Q: The target is D-alanine--poly(phosphoribitol) ligase subunit 2 from an Acidobacteriota bacterium, with this sequence: MDFSTDWVREIQTLFAEKLFVEVESPDTDLFQQGILDSMSLVELLLQLEQTYGFTVSIMDLDTEDIRTIRKIAELVSARVPAPALVKVR

The starting binder is this nanobody: QVQLVESGGALVQPGGSLRLSCAASGFTVSGRYVRWYRQAPGKEREWVAGMQALSGATSYEDSVKGRFTISRDDARNTVYLQMNSLKPEDTAVYYCNVYDGEDYWGQGTQVTVSS

Computed backbone of the complex, before any changes:
Amino acid sequence: MDFSTDWVREIQTLFAEKLFVEVESPDTDLFQQGILDSMSLVELLLQLEQTYGFTVSIMDLDTEDIRTIRKIAELVSARVPAPALVKVR
Amino acid sequence: QVQLVESGGALVQPGGSLRLSCAASGFTVSGRYVRWYRQAPGKEREWVAGMQALSGATSYEDSVKGRFTISRDDARNTVYLQMNSLKPEDTAVYYCNVYDGEDYWGQGTQVTVSS
């Protein structure tokens, strides 16, 4: 299983559990289907930050990068930071 | 207070097995993004294995795939790395990482695979 496929399943689970929407196909157009709008997008970004530490400036966000679950998975997997080396905790 | 403590590292012969533990206190590992990393002498830290926060899907670096298994015991609040068919190339300090609003790391546990 490659890394991006693993993230597709994870983002589908996030939609189901945190946004309460079952999105069966990772290629469903989330805007056309009314799953994402200005309010639910804010909630999606909050959930991505809380769950994975993913952050993005909304000013830099291209709607094509979040149009489908597959696109969101690609965006998150590319930007979730690799943690720095050893920290004493 | 939040703490992660790795244990189980040892000196083993090639072909041997070890189970590493990562015990968490001050927060729960359930529902959290969990990863194991390792760092060999003179090398950069490298990702070894991960378990997704929500789906529980596991993934592995190619060189350990089929030999290592990450798991999580929510009742014991502990993450494990089962390491089988160990090779000298697996010699490293192993670190667990758990994300919960920030990245938490343990101190690491030394694994040495040598005849």

A: All structures and binding outcomes here come from prediction, and none from measurement.

Q: Numbering sequentially along each chain, what happens with Gln52 to Phe and Ala57 to Ser, both in the binder's CDR2 loop?

A: The pair is predicted to improve binding. Phe52 keeps the glutamine's contacts with target Trp7 and Glu10 and adds Asp6, while Ser57 hydrogen-bonds to target Arg9, which alanine only grazes. The binder also shifts, moving its Tyr33 from target Trp7 to target Tyr52. An aromatic ring plausibly suits the neighboring tryptophan, but neither substitution can be credited alone. This variant becomes the reference, the best design so far and the base for further changes.

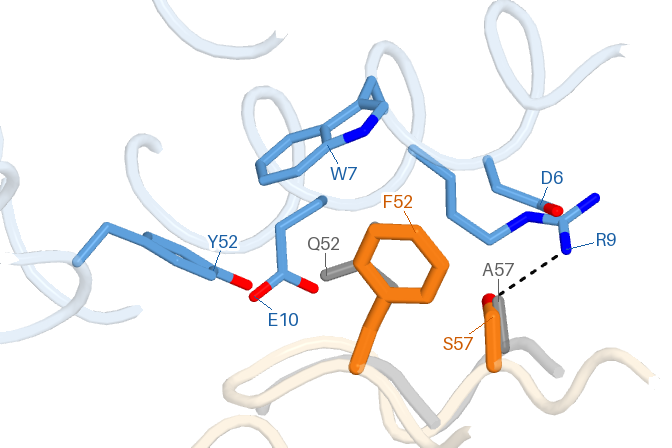
Binder Gln52 to Phe and Ala57 to Ser near target Asp6, Trp7, Arg9 and Glu10, with old side chains gray, new ones orange and target residues blue. Throughout, dashed lines are the polar contacts of just the one model drawn; some don't hold up in repeat predictions, and the text doesn't count them.

Q: What about Ala53 to Ser in CDR2, with Gly101 to Leu in CDR3?

A: That gives a large predicted loss. In the reference, binder Ala53 rests against target Tyr52 and forms backbone hydrogen bonds to it and to Glu10, while binder Gly101 lightly brushes target Tyr52 and Gly53. The variant cannot be placed reliably on the target, so crowding by the larger side chains is only a guess.

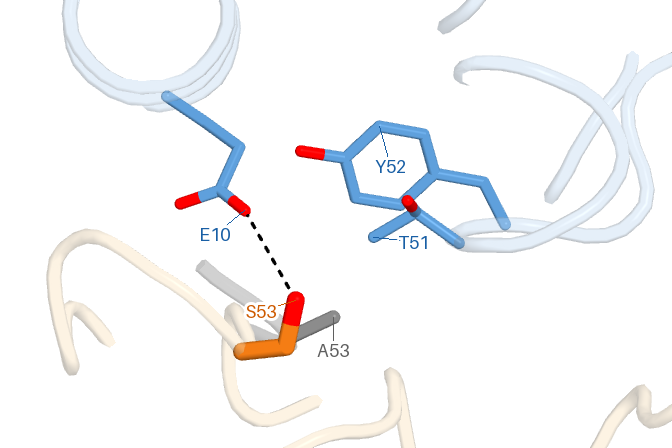
Binder Ala53 to Ser, with target Glu10, Thr51 and Tyr52.

Q: How do Phe52 to Leu and Ala53 to Gly fare together in CDR2?

A: They are predicted to impair binding. Leu52 still meets target Asp6, Trp7 and Glu10. The new glycine keeps the backbone bond to target Glu10 but loses alanine's contacts with target Tyr52, and binder Tyr33 also leaves that tyrosine as the pose moves. Losing the ring, the methyl group or both could be responsible.

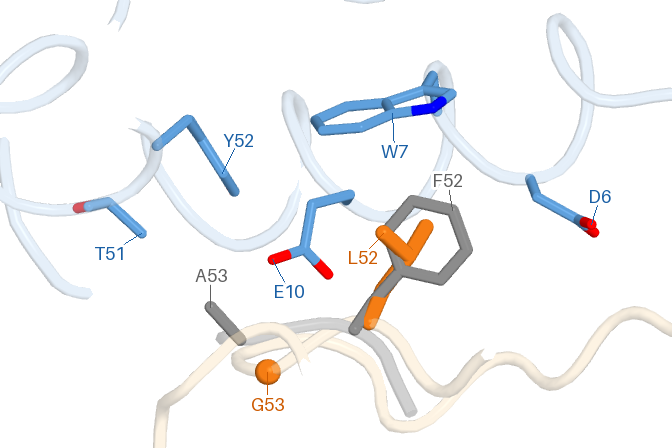
Binder Phe52 to Leu and Ala53 to Gly, with target Asp6, Trp7, Glu10 and Tyr52.

Q: And Leu54 to Ile, in the same loop?

A: This is a predicted gain, and Ile54 joins the reference. Like leucine, it makes a backbone hydrogen bond to target Glu10 and lies against Glu10, Thr13, Leu14 and Thr51. Next door, binder Ser55 picks up a contact with target Thr13. Isoleucine branches closer to the backbone and may settle the loop against this helix, though such similar contacts explain little.

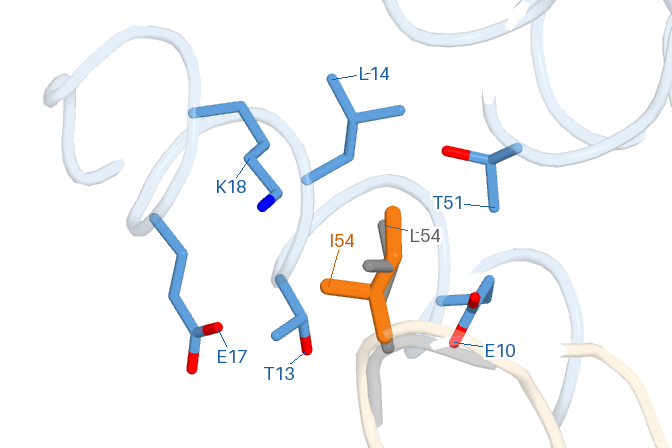
Binder Leu54 to Ile, with target Glu10, Thr13, Leu14 and Thr51.

Q: What comes of Phe52 to Asp with Ser55 to Thr, both in CDR2?

A: Binding is predicted to be greatly impaired, and no dependable pose emerges. In the reference, Phe52 covers target Asp6, Trp7 and Glu10, and Ser55 hydrogen-bonds to that glutamate through both backbone and side chain. Aspartate would put a negative charge beside two acidic residues, so repulsion is plausible, but the threonine may contribute too.

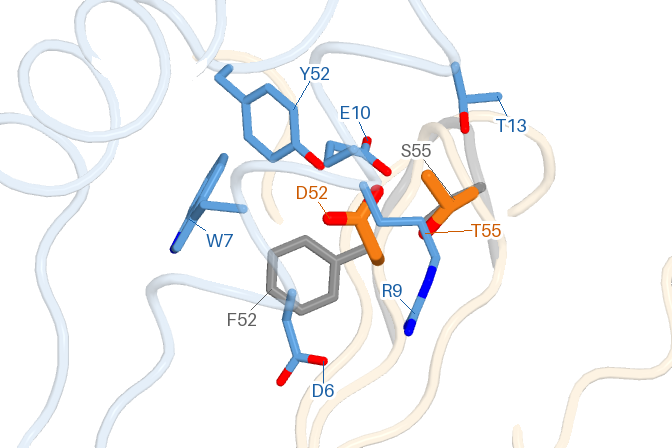
Binder Phe52 to Asp and Ser55 to Thr, overlaid on the reference pose, with target Asp6, Trp7, Glu10 and Thr13.

Q: Suppose Ser55 to Thr is paired with Tyr33 to Leu, in CDR1?

A: The result is a predicted loss. Binder Tyr33 sits against target Tyr52 and Val80, whereas leucine only skims Thr51 and Val80. The pose changes, and binder Ala53 lets go of target Tyr52. Thr55 keeps the hydrogen bonds to target Glu10 but fits against it less closely. Either substitution could carry the cost.

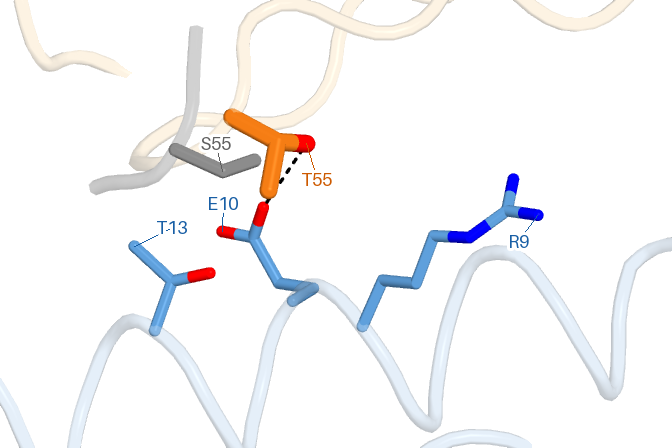
Binder Ser55 to Thr, with target Arg9, Glu10 and Thr13.

Q: What about Ser55 to Phe in CDR2 and Tyr99 to Trp in CDR3?

A: They are predicted to impair binding severely. Phenylalanine removes the hydroxyl that bonds to target Glu10, and tryptophan enlarges a residue lying against target Val80 and Pro81. Added bulk may be the trouble at either site, but the variant's placement is too uncertain to tell.

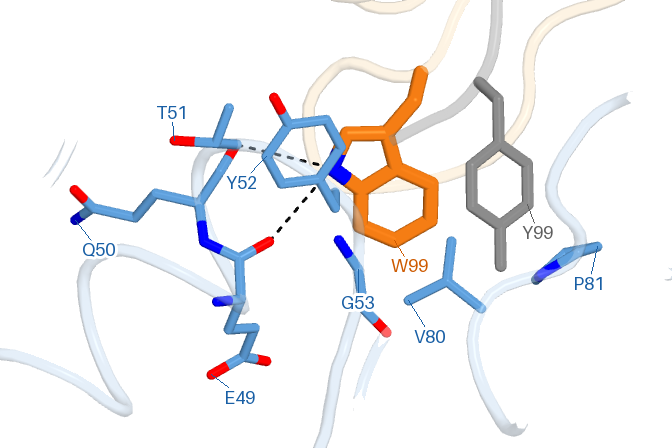
Binder Tyr99 to Trp, with target Tyr52, Gly53, Val80 and Pro81.

Q: How does Tyr33 to Phe in CDR1 do on its own?

A: It is predicted to improve binding and is carried into the reference. Without its hydroxyl, the ring stays on target Tyr52 and trades Val80 for Trp7, while binder Phe52 gains target Phe3. Binder Ala53 loses its contacts with target Tyr52, and binder Arg35 its hydrogen bond to the backbone of target Pro81. A closer cluster of aromatic rings seems to outweigh those losses.

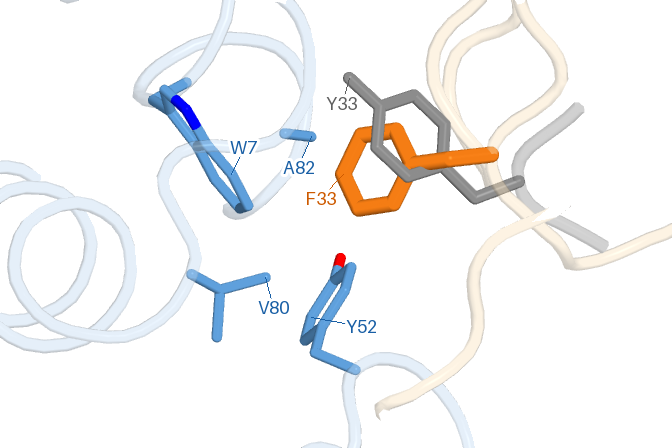
Binder Tyr33 to Phe, with target Trp7, Tyr52 and Val80.

Q: And Gly101 to Asn, in CDR3?

A: A large predicted loss follows. The glycine only brushes target Tyr52 and Gly53, and asparagine finds no stable contact. However, binder Asp100 loses its backbone-to-backbone hydrogen bond with target Gly53, binder Tyr99 moves off target Val80, and binder Phe52 leaves target Phe3. Glycine may allow a loop shape that positions its neighbors.

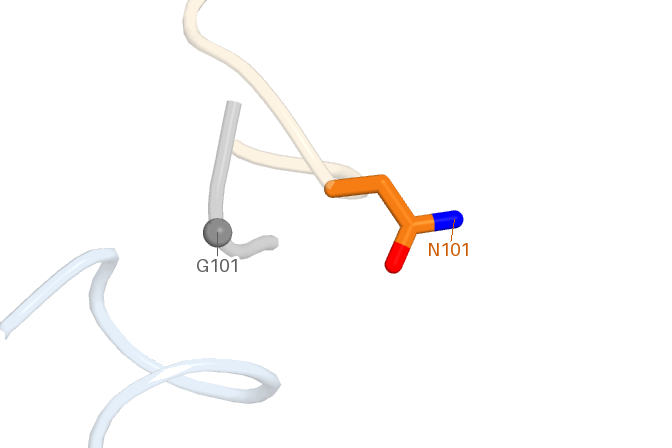
Binder Gly101 to Asn, with the old binder overlaid on the new pose and no target residue near enough to draw.

Q: What does Phe52 to Leu in CDR2 do by itself?

A: It is predicted to impair binding sharply. Leucine keeps target Asp6, Trp7 and Glu10 but exchanges target Phe3 for target Tyr52. As the binder shifts, its Phe33 comes off target Trp7 and its Ile54 off target Thr51. Hydrophobic character alone appears insufficient here, perhaps because a flat ring better spans target Phe3 and Trp7.

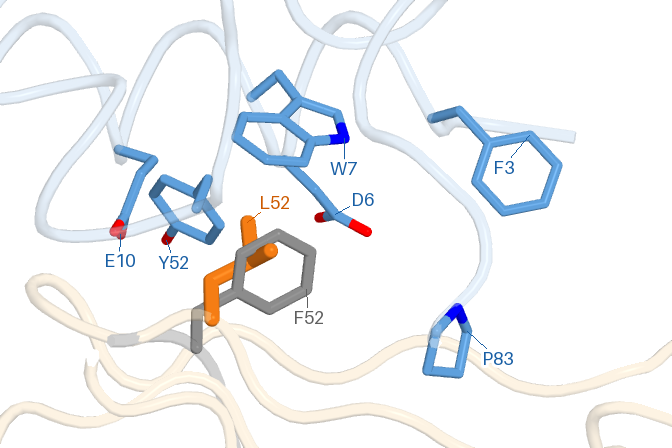
Binder Phe52 to Leu, with target Phe3, Asp6, Trp7, Glu10 and Tyr52.

Q: What happens with Ser55 to Lys in CDR2 plus Tyr99 to Asp in CDR3?

A: The predicted loss is large, with no trustworthy pose to inspect. Lysine might seem a good partner for target Glu10, but it replaces a compact, hydrogen-bonded serine and brings positive charge near target Arg9. Aspartate puts a charge where tyrosine meets the nonpolar target Val80. Either mismatch could matter.

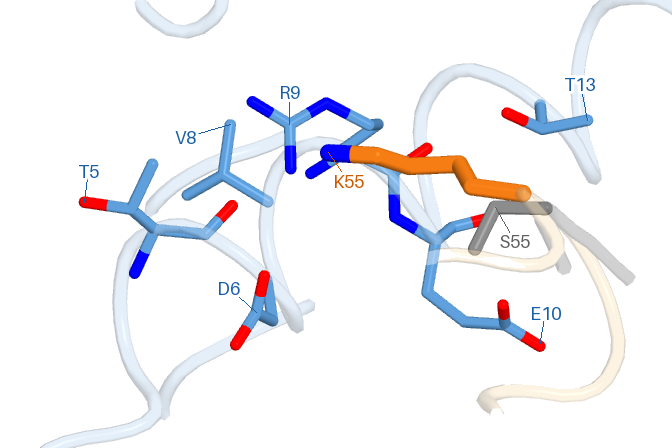
Binder Ser55 to Lys, overlaid on the reference pose, with target Arg9, Glu10 and Thr13.

Q: And the binder's Ser55 to Thr alone?

A: That is predicted to impair binding greatly. Threonine preserves the hydrogen bonds to target Glu10 and the contact with Thr13, but drops serine's contact with Arg9. Farther away, binder Asp100 loses its backbone bond to target Gly53. The extra methyl group may disturb how the binder sits, although the local contacts hardly account for so large an effect.

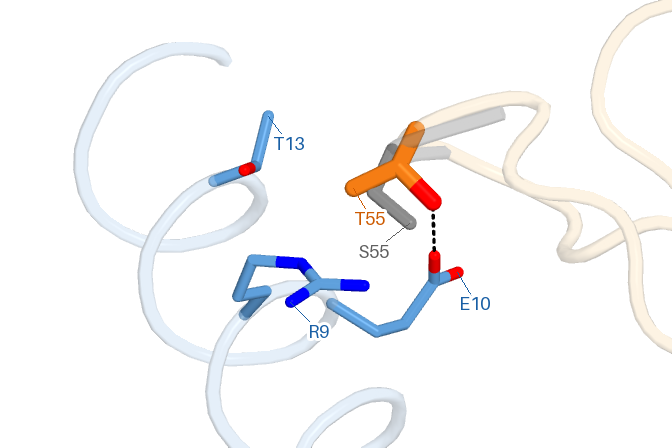
Binder Ser55 to Thr, beside target Arg9, Glu10 and Thr13.

Q: How about Asp100 to Leu, in CDR3?

A: It brings a large predicted loss. Asp100 holds target Gly53 backbone to backbone, while leucine makes no lasting contact, and binder Ser55 also slips off target Arg9. Leucine has the same backbone atoms to offer, so the side chain probably matters indirectly, through the shape of the loop.

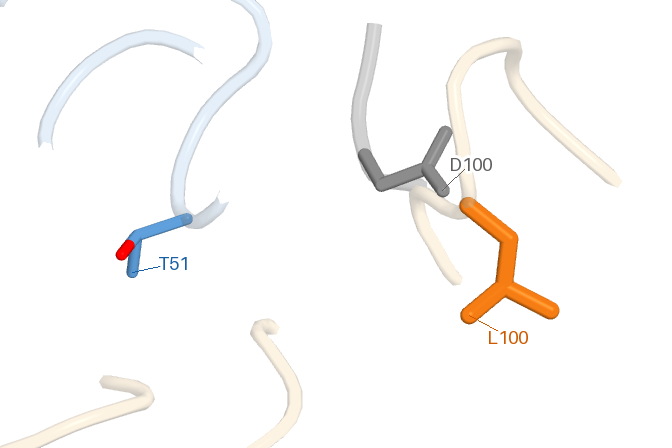
Binder Asp100 to Leu, with target Thr51.

Q: What does Ser57 to Arg do in CDR2?

A: It is predicted to impair binding markedly. In the current reference, serine makes only glancing contact with target Asp6 and Arg9. Arginine forms a salt bridge with Asp6 but also presses against the positively charged Arg9. Binder Ser55 loses target Arg9, and binder Phe52 loses target Phe3. Repulsion and disturbed packing may cost more than the salt bridge returns.

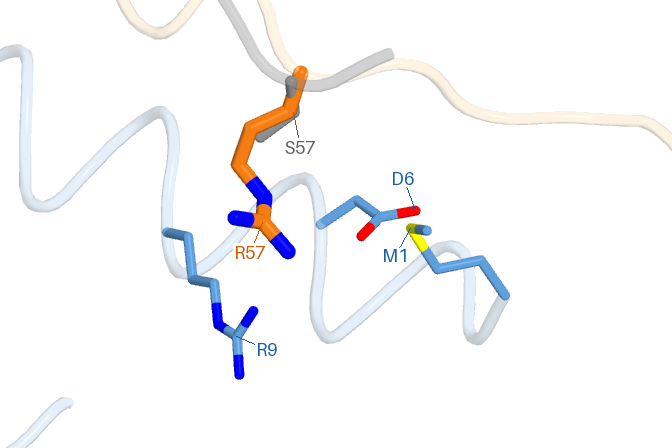
Binder Ser57 to Arg, with target Met1, Asp6 and Arg9.

Q: And Phe52 to Pro with Ser57 to Gly, in that same loop?

A: Together they give a large predicted loss. Proline retains target Trp7 and Glu10 but no longer reaches Phe3 or Asp6, and glycine just grazes target Arg9. The binder moves, breaking the bond between its Asp100 and target Gly53. The missing aromatic ring is a likely factor, though both substitutions also alter backbone flexibility.

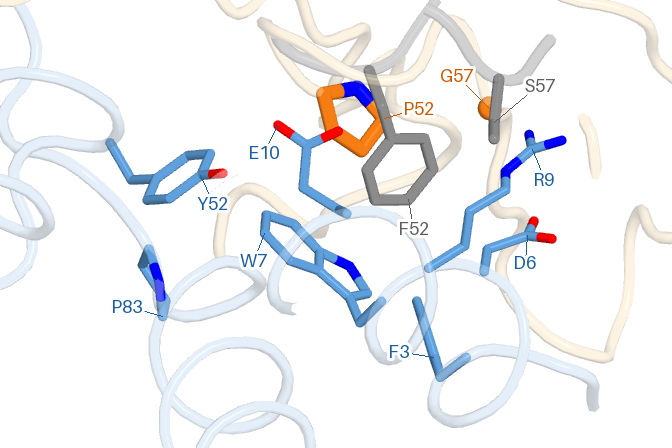
Binder Phe52 to Pro and Ser57 to Gly, with target Phe3, Asp6, Trp7, Arg9 and Glu10.

Q: What about Phe33 to Arg in CDR1 with Ala53 to Asn in CDR2?

A: The pair is predicted to impair binding heavily, leaving no reliable arrangement of the complex. Arginine would bring a charge to where Phe33 meets target Trp7 and Tyr52. Asparagine would add bulk where the backbone of Ala53 bonds to target Glu10. Their effects cannot be separated.

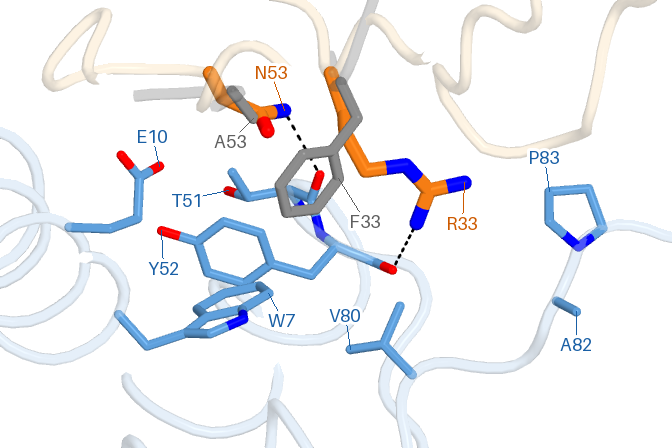
Binder Phe33 to Arg and Ala53 to Asn, with target Trp7, Glu10 and Tyr52.

Q: How does Ser57 to Pro fare in CDR2?

A: The outcome is a large predicted loss. Both residues only skim target Asp6 and Arg9, so direct contacts do not explain it. Elsewhere, binder Trp47 and Ser59 leave target Phe3, while binder Phe33 gains target Val80 and Pro83. Proline's rigid backbone may distort this stretch of the binder.

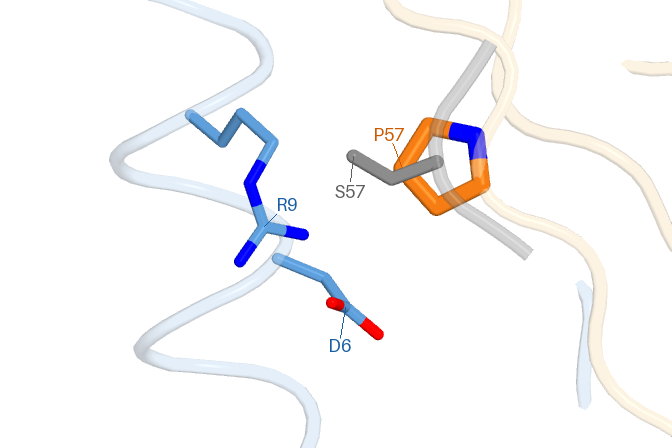
Binder Ser57 to Pro, with target Asp6 and Arg9.

Q: And Ile54 to Ser, also in CDR2?

A: It is predicted to impair binding substantially. Serine keeps the backbone bond to target Glu10 and adds a side-chain one, but of isoleucine's packing against target Glu10, Thr13, Glu17 and Thr51, only Thr13 remains. The pose shifts, and binder Asp100 loses target Gly53. Nonpolar bulk appears to be worth more here than another hydrogen bond.

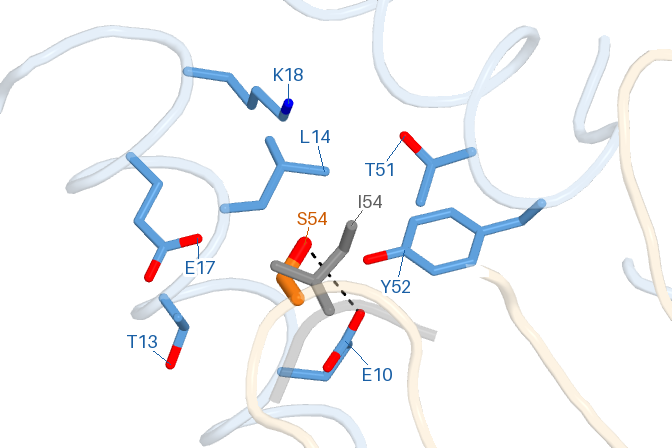
Binder Ile54 to Ser, with target Glu10, Thr13, Glu17 and Thr51.

Q: Which design comes out best overall?

A: The reference carrying Tyr33 to Phe, Gln52 to Phe, Leu54 to Ile and Ala57 to Ser. It shows a large predicted gain over the start, and its interface is modelled with moderate confidence. Its sequence is: QVQLVESGGALVQPGGSLRLSCAASGFTVSGRFVRWYRQAPGKEREWVAGMFAISGSTSYEDSVKGRFTISRDDARNTVYLQMNSLKPEDTAVYYCNVYDGEDYWGQGTQVTVSS

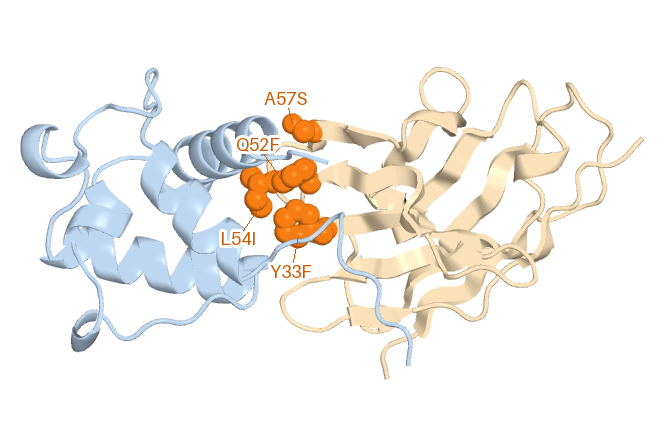
The whole final complex, with the target pale blue, the binder pale orange and side chains that differ from the start as orange spheres.

Q: What does this target want from a binder?

A: The predictions favor aromatic rings against its aromatic patch: binder Phe33 on target Trp7 and Tyr52, and binder Phe52 on target Phe3 and Trp7. They also favor a CDR2 that holds the helical target Glu10 through the backbones of binder residues 53 to 55. Position 54 does best with branched, nonpolar isoleucine, and position 55 with serine's small hydroxyl side chain. Small Ala53 and Ser57 fit too, though their individual benefits are less certain.

Around that core, binder Tyr99 meets target Val80, and binder Asp100 and Gly101 appear to support the backbone bond to target Gly53. The binder's framework residues Tyr37, Arg45 and Trp47 touch loops near the target's ends, but no variant tests them.

The predictions argue against replacing the ring at binder position 52, shrinking 54, enlarging 55, putting arginine or proline at 57, or disturbing the loop at 100 and 101. Every variant that adds a charged side chain also shows a predicted loss, even the one that gains a salt bridge.